# Redesigning a minibinder against a BlaI/MecI/CopY family regulator

The target was a BlaI/MecI/CopY family transcriptional regulator from Cytophagales.

Target sequence: MEALNHSEETIMRILWDIGEGVVHDIIARLSDPKPPYTTVSSIIRVLEKKGYVLHKAYGRTYVYLPAISKEEYGKRSFTDLVGYYFNGSPKNVLSFLVEENELKEDELEELRQLIEKFNQNKPAQE

Starting binder: SRLLERLARRVEFNLDNARESPQNFIYAATTALLLIHFARKQGDPAARREGRELLRRVFEAARAQ

The two are predicted to dock like this:
């Protein structure tokens, strides 16, 4: 999945927040000074081409919405990064980083508790 | 470096989204550790300190949930 630049990510964050919208809805959420309509429309077309955005047609009006959730984007971005730097083998990435970074005992306990509390993966294979 | 800046932005993104999607706390913590790791490898002590501060923020936010 192609990476997003800063402008593309900004538009995706708006779409994730509003759920769906026309180009003017997206422009309304951008910082002043607002970019031209054609600039924003062009970025949305790039996002469609990259597979991040879909549209619904209501007559001549296109309403845009995210093709992937914010959660899925966050997961894929992390997985791609891990795969890129660890030769596509993300197993034990945390153990490697814990050892390499000389974490203090209290930091290790914080990390363990965080993983235990928020890890939604089922223990099927180890 | 561009890598270190990208990693810092990823931690912030994951942390911002963690309230709605708590698995992002795991992503944020791991990414902060990556930032610390590569900051060490590149000899960038300011980025290393930033990474440790980001990790502390992740732990604090996770405890508040």

All structures and binding effects here were computed by a model rather than measured.

## Round 1: Binder position 14

Provided p.Asn14Phe was present, the binder's predicted hold on the target tightened. Asn14, in helix 1, had only grazed the target's Gly74, whereas phenylalanine settled against both Gly74 and Phe78. Glycine leaves room on a helix surface, and the ring probably filled that space while gaining an aromatic neighbour. This became the running best.

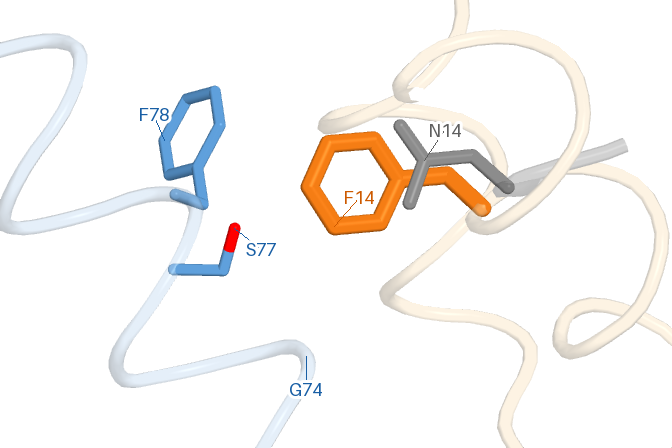
The p.Asn14Phe substitution, with the old side chain in gray, the new one in orange, and target Gly74, Ser77 and Phe78 in blue. The close-ups each come from a single predicted structure, whose polar contacts are dashed; only those that persist from model to model count as bonds in the text.

## Round 2: Binder positions 33 and 48

Together, p.Leu33Asp and p.Arg48Tyr rendered the binder less potent in predicted binding. Leu33, in helix 2, had rested against target Leu97 and Leu103 and made a backbone hydrogen bond to Asn101. Aspartate kept Leu103 and reached Phe96, but lost the other contacts. Position 48, in helix 3, had no steady partner before or after, so the likelier cause was a charge placed among hydrophobic side chains. Both substitutions were dropped.

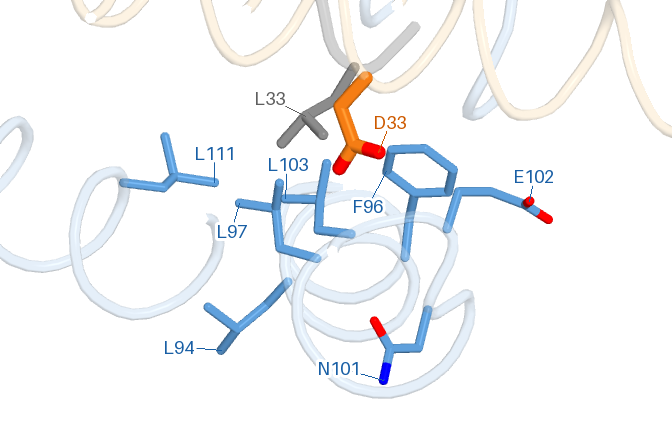
The p.Leu33Asp substitution near target Phe96, Leu97, Asn101 and Leu103.

## Round 3: Binder position 21

With p.Ser21Asp, computed affinity stayed about the same. Serine and aspartate at this loop position both lay against target Glu71, so the added charge found no new partner. The running best kept serine.

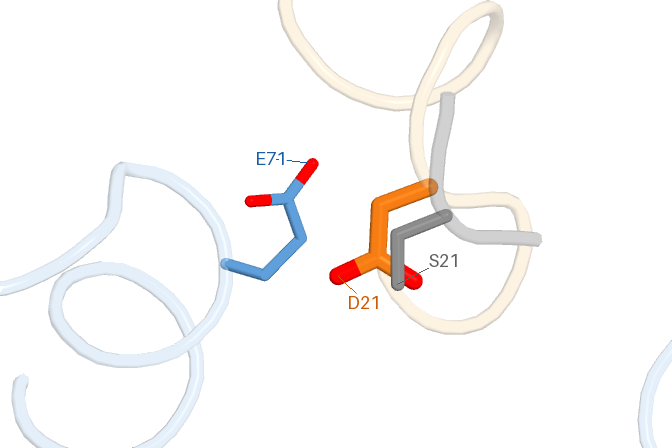
The p.Ser21Asp substitution beside target Glu71.

## Round 4: Binder position 31

When p.Thr31Val was present, the modelled grip on the target held steady. Replacing threonine's hydroxyl with a methyl turned glancing contacts between helix 2 and target Phe78 and Leu81 into closer packing. Although that suited these hydrophobic neighbours, it brought no clear benefit and was not kept.

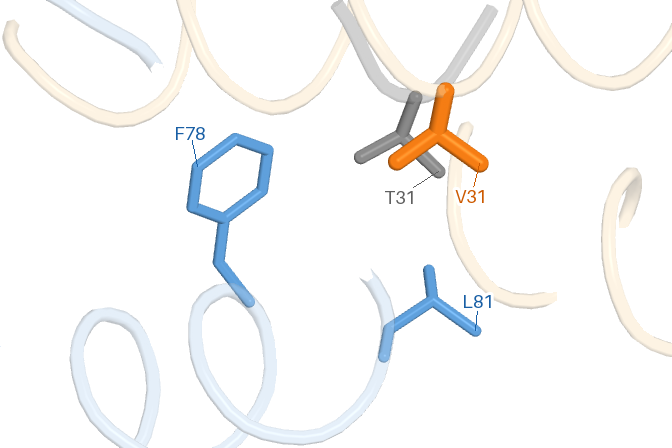
The p.Thr31Val substitution with target Phe78 and Leu81.

## Round 5: Binder position 63

The substitution p.Arg63His left the binder neither more nor less potent in predicted binding. In helix 3, arginine's salt bridge to target Glu110 became a hydrogen bond from histidine, suggesting that a full charge pair was dispensable here. The running best was unchanged.

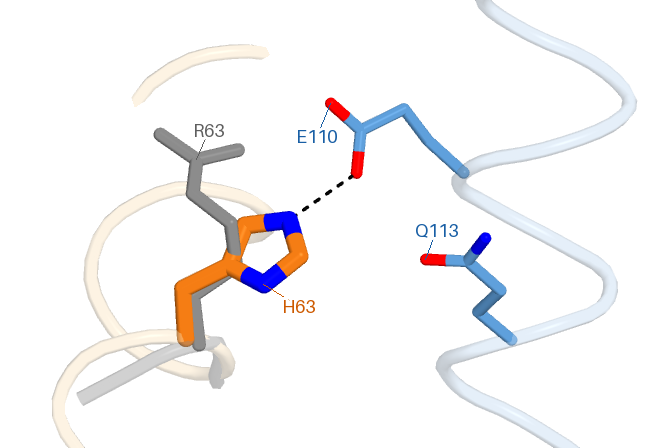
The p.Arg63His substitution near target Glu110 and Gln113.

## Round 6: Binder positions 3, 10, 29 and 42

As a result of p.Leu3Glu, p.Arg10Lys, p.Ala29Val and p.Gln42Ala, predicted affinity increased. In helix 1, Lys10 preserved arginine's salt bridge to target Glu9 and hydrogen bond to Ser77, adding a hydrogen bond to Tyr73 and contact with Leu81. In helix 2, Val29 pressed against target Leu111 and Leu114, which the smaller alanine had scarcely reached.

Glu3 gave up most of leucine's contact with target Tyr85, and position 42 stayed off the interface. Better packing at positions 10 and 29 was a plausible explanation, but neither was tested alone. All four entered the running best.

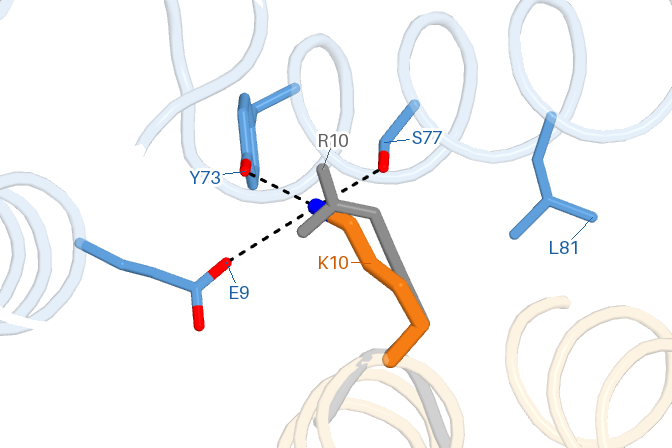
The p.Arg10Lys substitution among target Glu9, Tyr73, Ser77 and Leu81.

## Round 7: Binder positions 6, 30, 59 and 63

Once p.Arg6Glu, p.Thr30Ser, p.Phe59Met and p.Arg63Glu were present, the predicted hold loosened sharply. In helix 3, Met59 retained phenylalanine's contacts with target Glu110, Leu111 and Leu114 but lost Glu107. Reversing the charge at position 63 broke the salt bridge to target Glu110, leaving only a faint touch on Lys117.

Ser30 still met target Phe78, and position 6 had no steady partner either way, though binder Lys10 lost its bridge to target Glu9. Losing a ring and adding an acid beside an acidic stretch may both have hurt. None was kept.

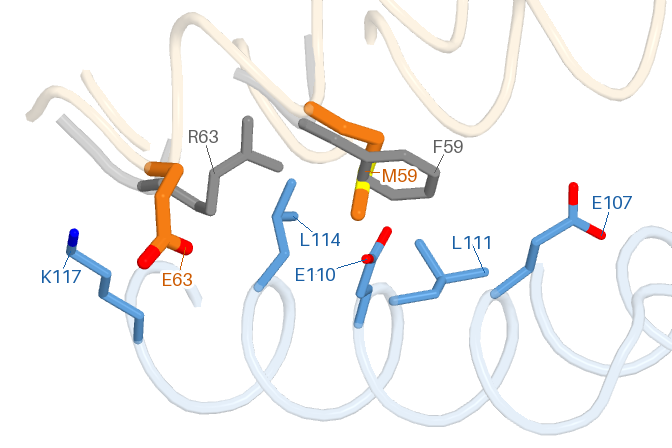
The p.Phe59Met and p.Arg63Glu substitutions with target Glu107, Glu110, Leu111, Leu114 and Lys117.

## Round 8: Binder positions 7, 36, 52 and 62

The combination of p.Leu7Glu, p.Ile36Leu, p.Arg52Lys and p.Ala62Glu rendered the binder far less potent in modelled binding. Leu7 had covered target Leu81 and Tyr85, which glutamate hardly touched. Nearby in helix 1, Lys10 lost interactions with target Glu9, Ser77 and Leu81, while in helix 2, Leu36 drew back from target Asn101.

Lys52 maintained the salt bridge to target Glu107, and Glu62 added one to target Lys117 while staying against Leu114. That extra bridge probably could not offset the disruption along helix 1. The set was discarded.

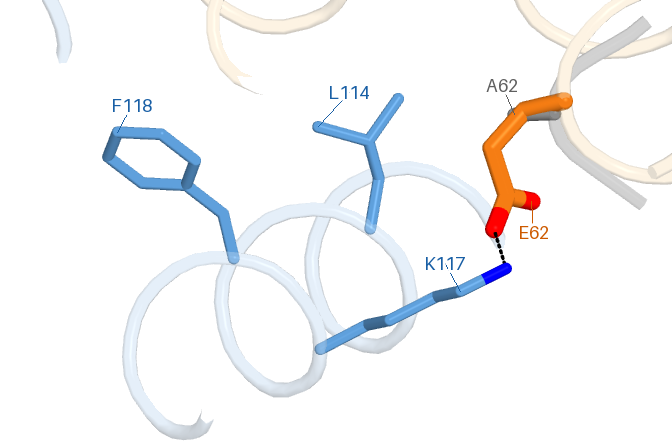
The p.Ala62Glu substitution near target Leu114, Lys117 and Phe118.

## Round 9: Binder position 21

Following p.Ser21Asp, now on the updated running best, predicted affinity again held. Aspartate sat closer to target Glu71 than serine had, and binder Arg9 picked up target His6. Closer contact between two acids presumably offered little, and serine stayed.

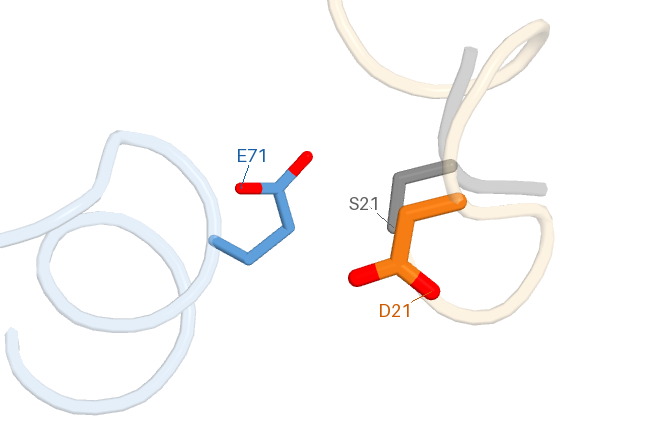
The p.Ser21Asp substitution next to target Glu71.

## Round 10: Binder position 33

With p.Leu33Ile in place, the expected hold on the target was about the same. Isoleucine kept target Leu97 and Leu103 and traded Asn101 for Leu111. Further along helix 2, contacts with target Glu100 and Asn101 were lost as binder His37 gained Glu102 of the target. Gains and losses seemed to balance, and leucine was retained.

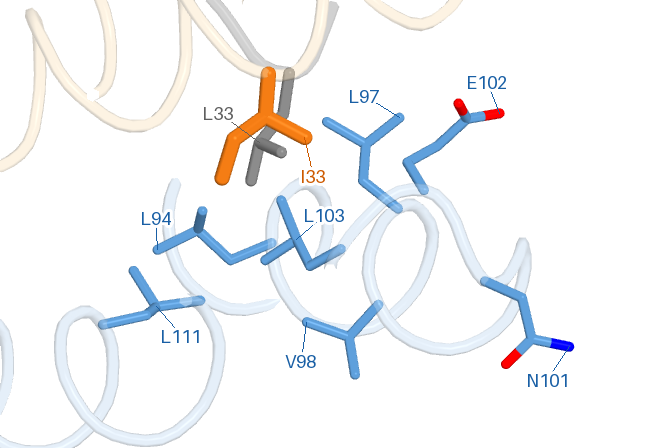
The p.Leu33Ile substitution among target Leu97, Asn101, Leu103 and Leu111.

## Round 11: Binder position 27

The substitution p.Tyr27Pro rendered the binder more potent in predicted binding. Tyrosine, early in helix 2, had touched target Gly74, Lys75 and Phe78, but proline touched only Phe78. Binder Glu3 gained packing and a hydrogen bond with target Tyr85, and binder Arg9 met target His6. Meanwhile, binder Lys10 lost its bridge to target Glu9, and both it and Leu7 left target Leu81.

These contacts did not readily explain the gain, especially as proline usually strains a helix. The smaller residue may have let the binder settle differently. It joined the running best.

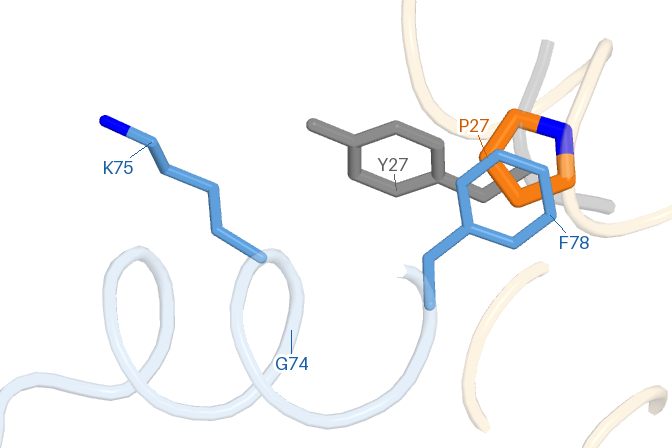
The p.Tyr27Pro substitution with target Gly74, Lys75 and Phe78.

## Round 12: Binder positions 14, 38, 59 and 61

As a result of p.Phe14Tyr, p.Phe38Lys, p.Phe59Leu and p.Ala61Arg, computed affinity fell steeply. Phe59 had spanned target Leu103, Glu107, Glu110 and Leu111, whereas leucine reached only Glu110. Tyr14 stayed against target Gly74 and Phe78 and hydrogen-bonded to their backbone, but lost Ser77.

Lys38 still met target Tyr85, though without an aromatic ring, and position 61 remained off the interface. Shrinking residue 59 caused the most visible loss, but the other substitutions could have contributed. None was carried forward.

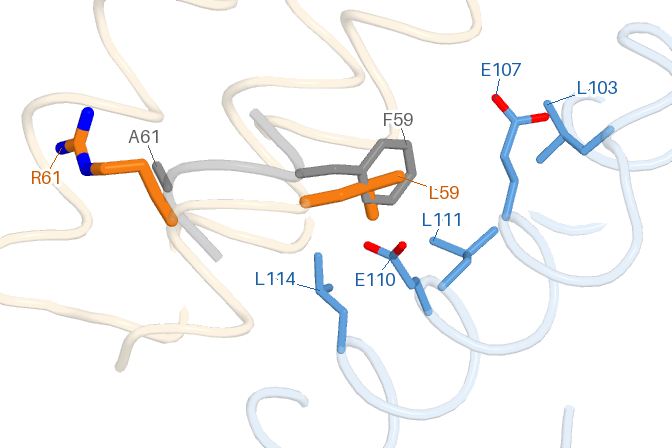
The p.Phe59Leu and p.Ala61Arg substitutions with target Leu103, Glu107, Glu110, Leu111 and Leu114.

## Round 13: Binder position 33

When p.Leu33Ile was present alongside Pro27, the predicted grip neither tightened nor loosened. Isoleucine retained target Phe96, Glu100 and Leu103 and added Leu97 and Leu111, but helix 3 lost some packing against target Leu103 and Glu110. The site appeared to accept either aliphatic shape, and the running best kept leucine.

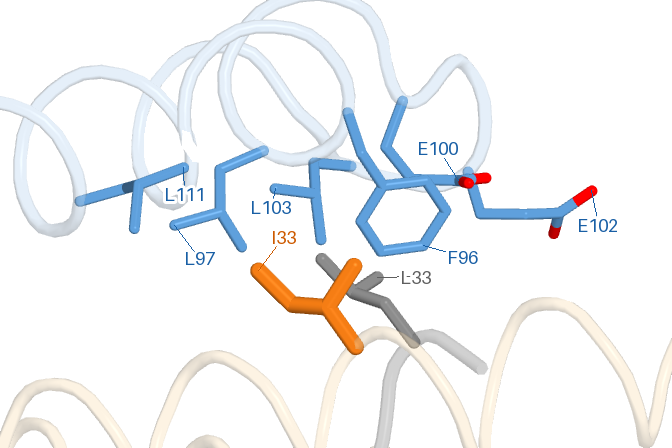
The p.Leu33Ile substitution near target Phe96, Leu97, Glu100, Leu103 and Leu111.

## Round 14: Binder positions 13, 14, 20 and 52

Together, p.Phe13Trp, p.Phe14Ile, p.Glu20Asp and p.Arg52Ser made the binder far less potent in predicted binding. Beforehand, Phe13 had lain against target Lys70, Tyr73 and Gly74, and Phe14 against target Gly74, Ser77 and Phe78. Glu20 had only brushed target Lys70, while Arg52 had bonded to target Glu107 and the backbone of Glu102.

The variant could not be placed reliably on the target, so its contacts were unknown. Reshaping the aromatic pair while removing a salt bridge may have disturbed too many anchors. The running best stood.

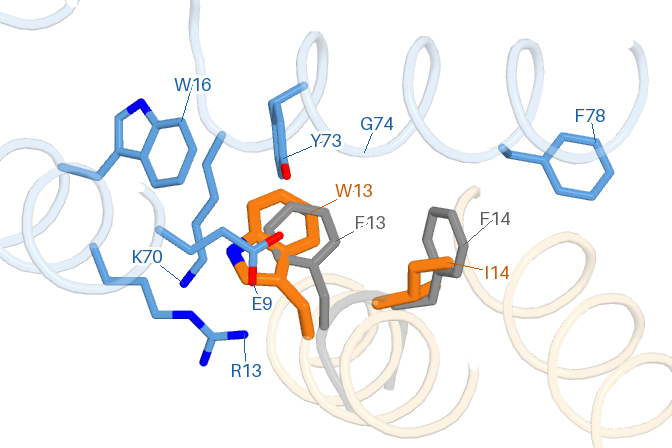
The p.Phe13Trp and p.Phe14Ile substitutions with target Trp16, Lys70, Tyr73, Gly74 and Phe78.

## Round 15: Binder positions 17 and 63

As a result of p.Asn17Leu and p.Arg63Lys, modelled affinity increased. Leu17, in helix 1, gave up asparagine's hydrogen bond to target Lys70 but lay against both Lys70 and Glu71, probably using the hydrocarbon stems of those charged side chains. Lys63 stayed against target Glu110 without arginine's salt bridge, and binder Ile26 lost target Ile115. Position 17 looked the likelier contributor, though it was not isolated. Both were carried forward.

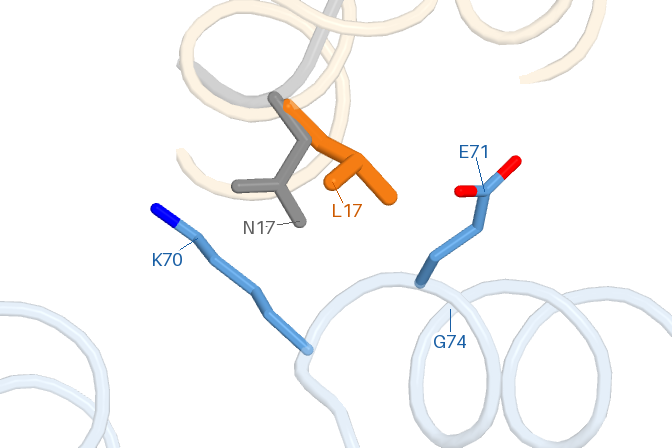
The p.Asn17Leu substitution beside target Lys70, Glu71 and Gly74.

## Round 16: Binder positions 7, 26, 34 and 48

With p.Leu7Ile, p.Ile26Val, p.Leu34Ala and p.Arg48Pro present, the predicted hold loosened greatly. Leu34, midway along helix 2, had nestled among target Leu81, Tyr85, Phe86 and Phe96, whereas alanine merely skimmed Leu97. Pro48 lost arginine's salt bridge to target Glu102.

Ile7 still met target Tyr85, and residue 26 shifted from target Leu114 to Ile115 and Phe118. Emptying the hydrophobic site around position 34 was the leading suspect, with the lost bridge another. The set was dropped.

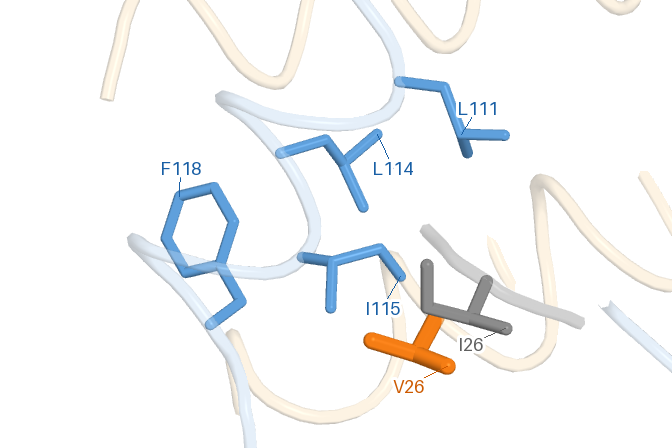
The p.Ile26Val substitution near target Leu111, Leu114, Ile115 and Phe118.

## The final design and what the target wants

The overall best came from round 15: SRELERLARKVEFFLDLARESPQNFIPAVTTALLLIHFARKAGDPAARREGRELLRRVFEAAKAQ

It carried p.Leu3Glu, p.Arg10Lys, p.Asn14Phe, p.Asn17Leu, p.Tyr27Pro, p.Ala29Val, p.Gln42Ala and p.Arg63Lys. It was predicted to bind far better than the starting design, with a confidently modelled interface.

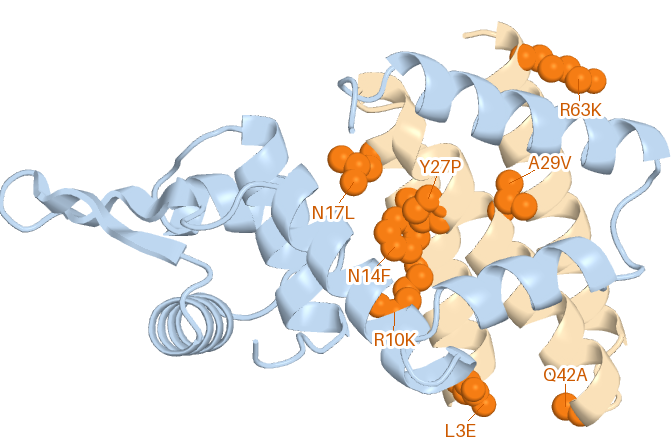
The final complex, with the target in pale blue, the binder in pale orange, and side chains that differ from the start as orange spheres.

The predictions favored a broad hydrophobic face. In helix 1, that meant Phe13 and Phe14 around target Gly74, Leu17 along target Lys70 and Glu71, and Leu7 against target Tyr85. Of these, only Phe14 was supported by a single substitution.

In helix 2, they favored proline over tyrosine at position 27, Val29 against target Leu111, leucine or isoleucine at 33, and Leu34 among the target's aromatic rings. In helix 3, the best design kept Phe59 across target Leu103 and Leu111, with basic residues at 48, 52 and 63 facing target Glu102, Glu107 and Glu110.

The predictions disfavored sets that put acids at binder positions 7, 33 or 63, shrank Leu34, replaced Phe59 or reshaped the aromatic pair, although each warning came from combined substitutions. Extra contact at positions 21 and 31 made little difference, and new polar bonds did not rescue designs that had lost hydrophobic packing.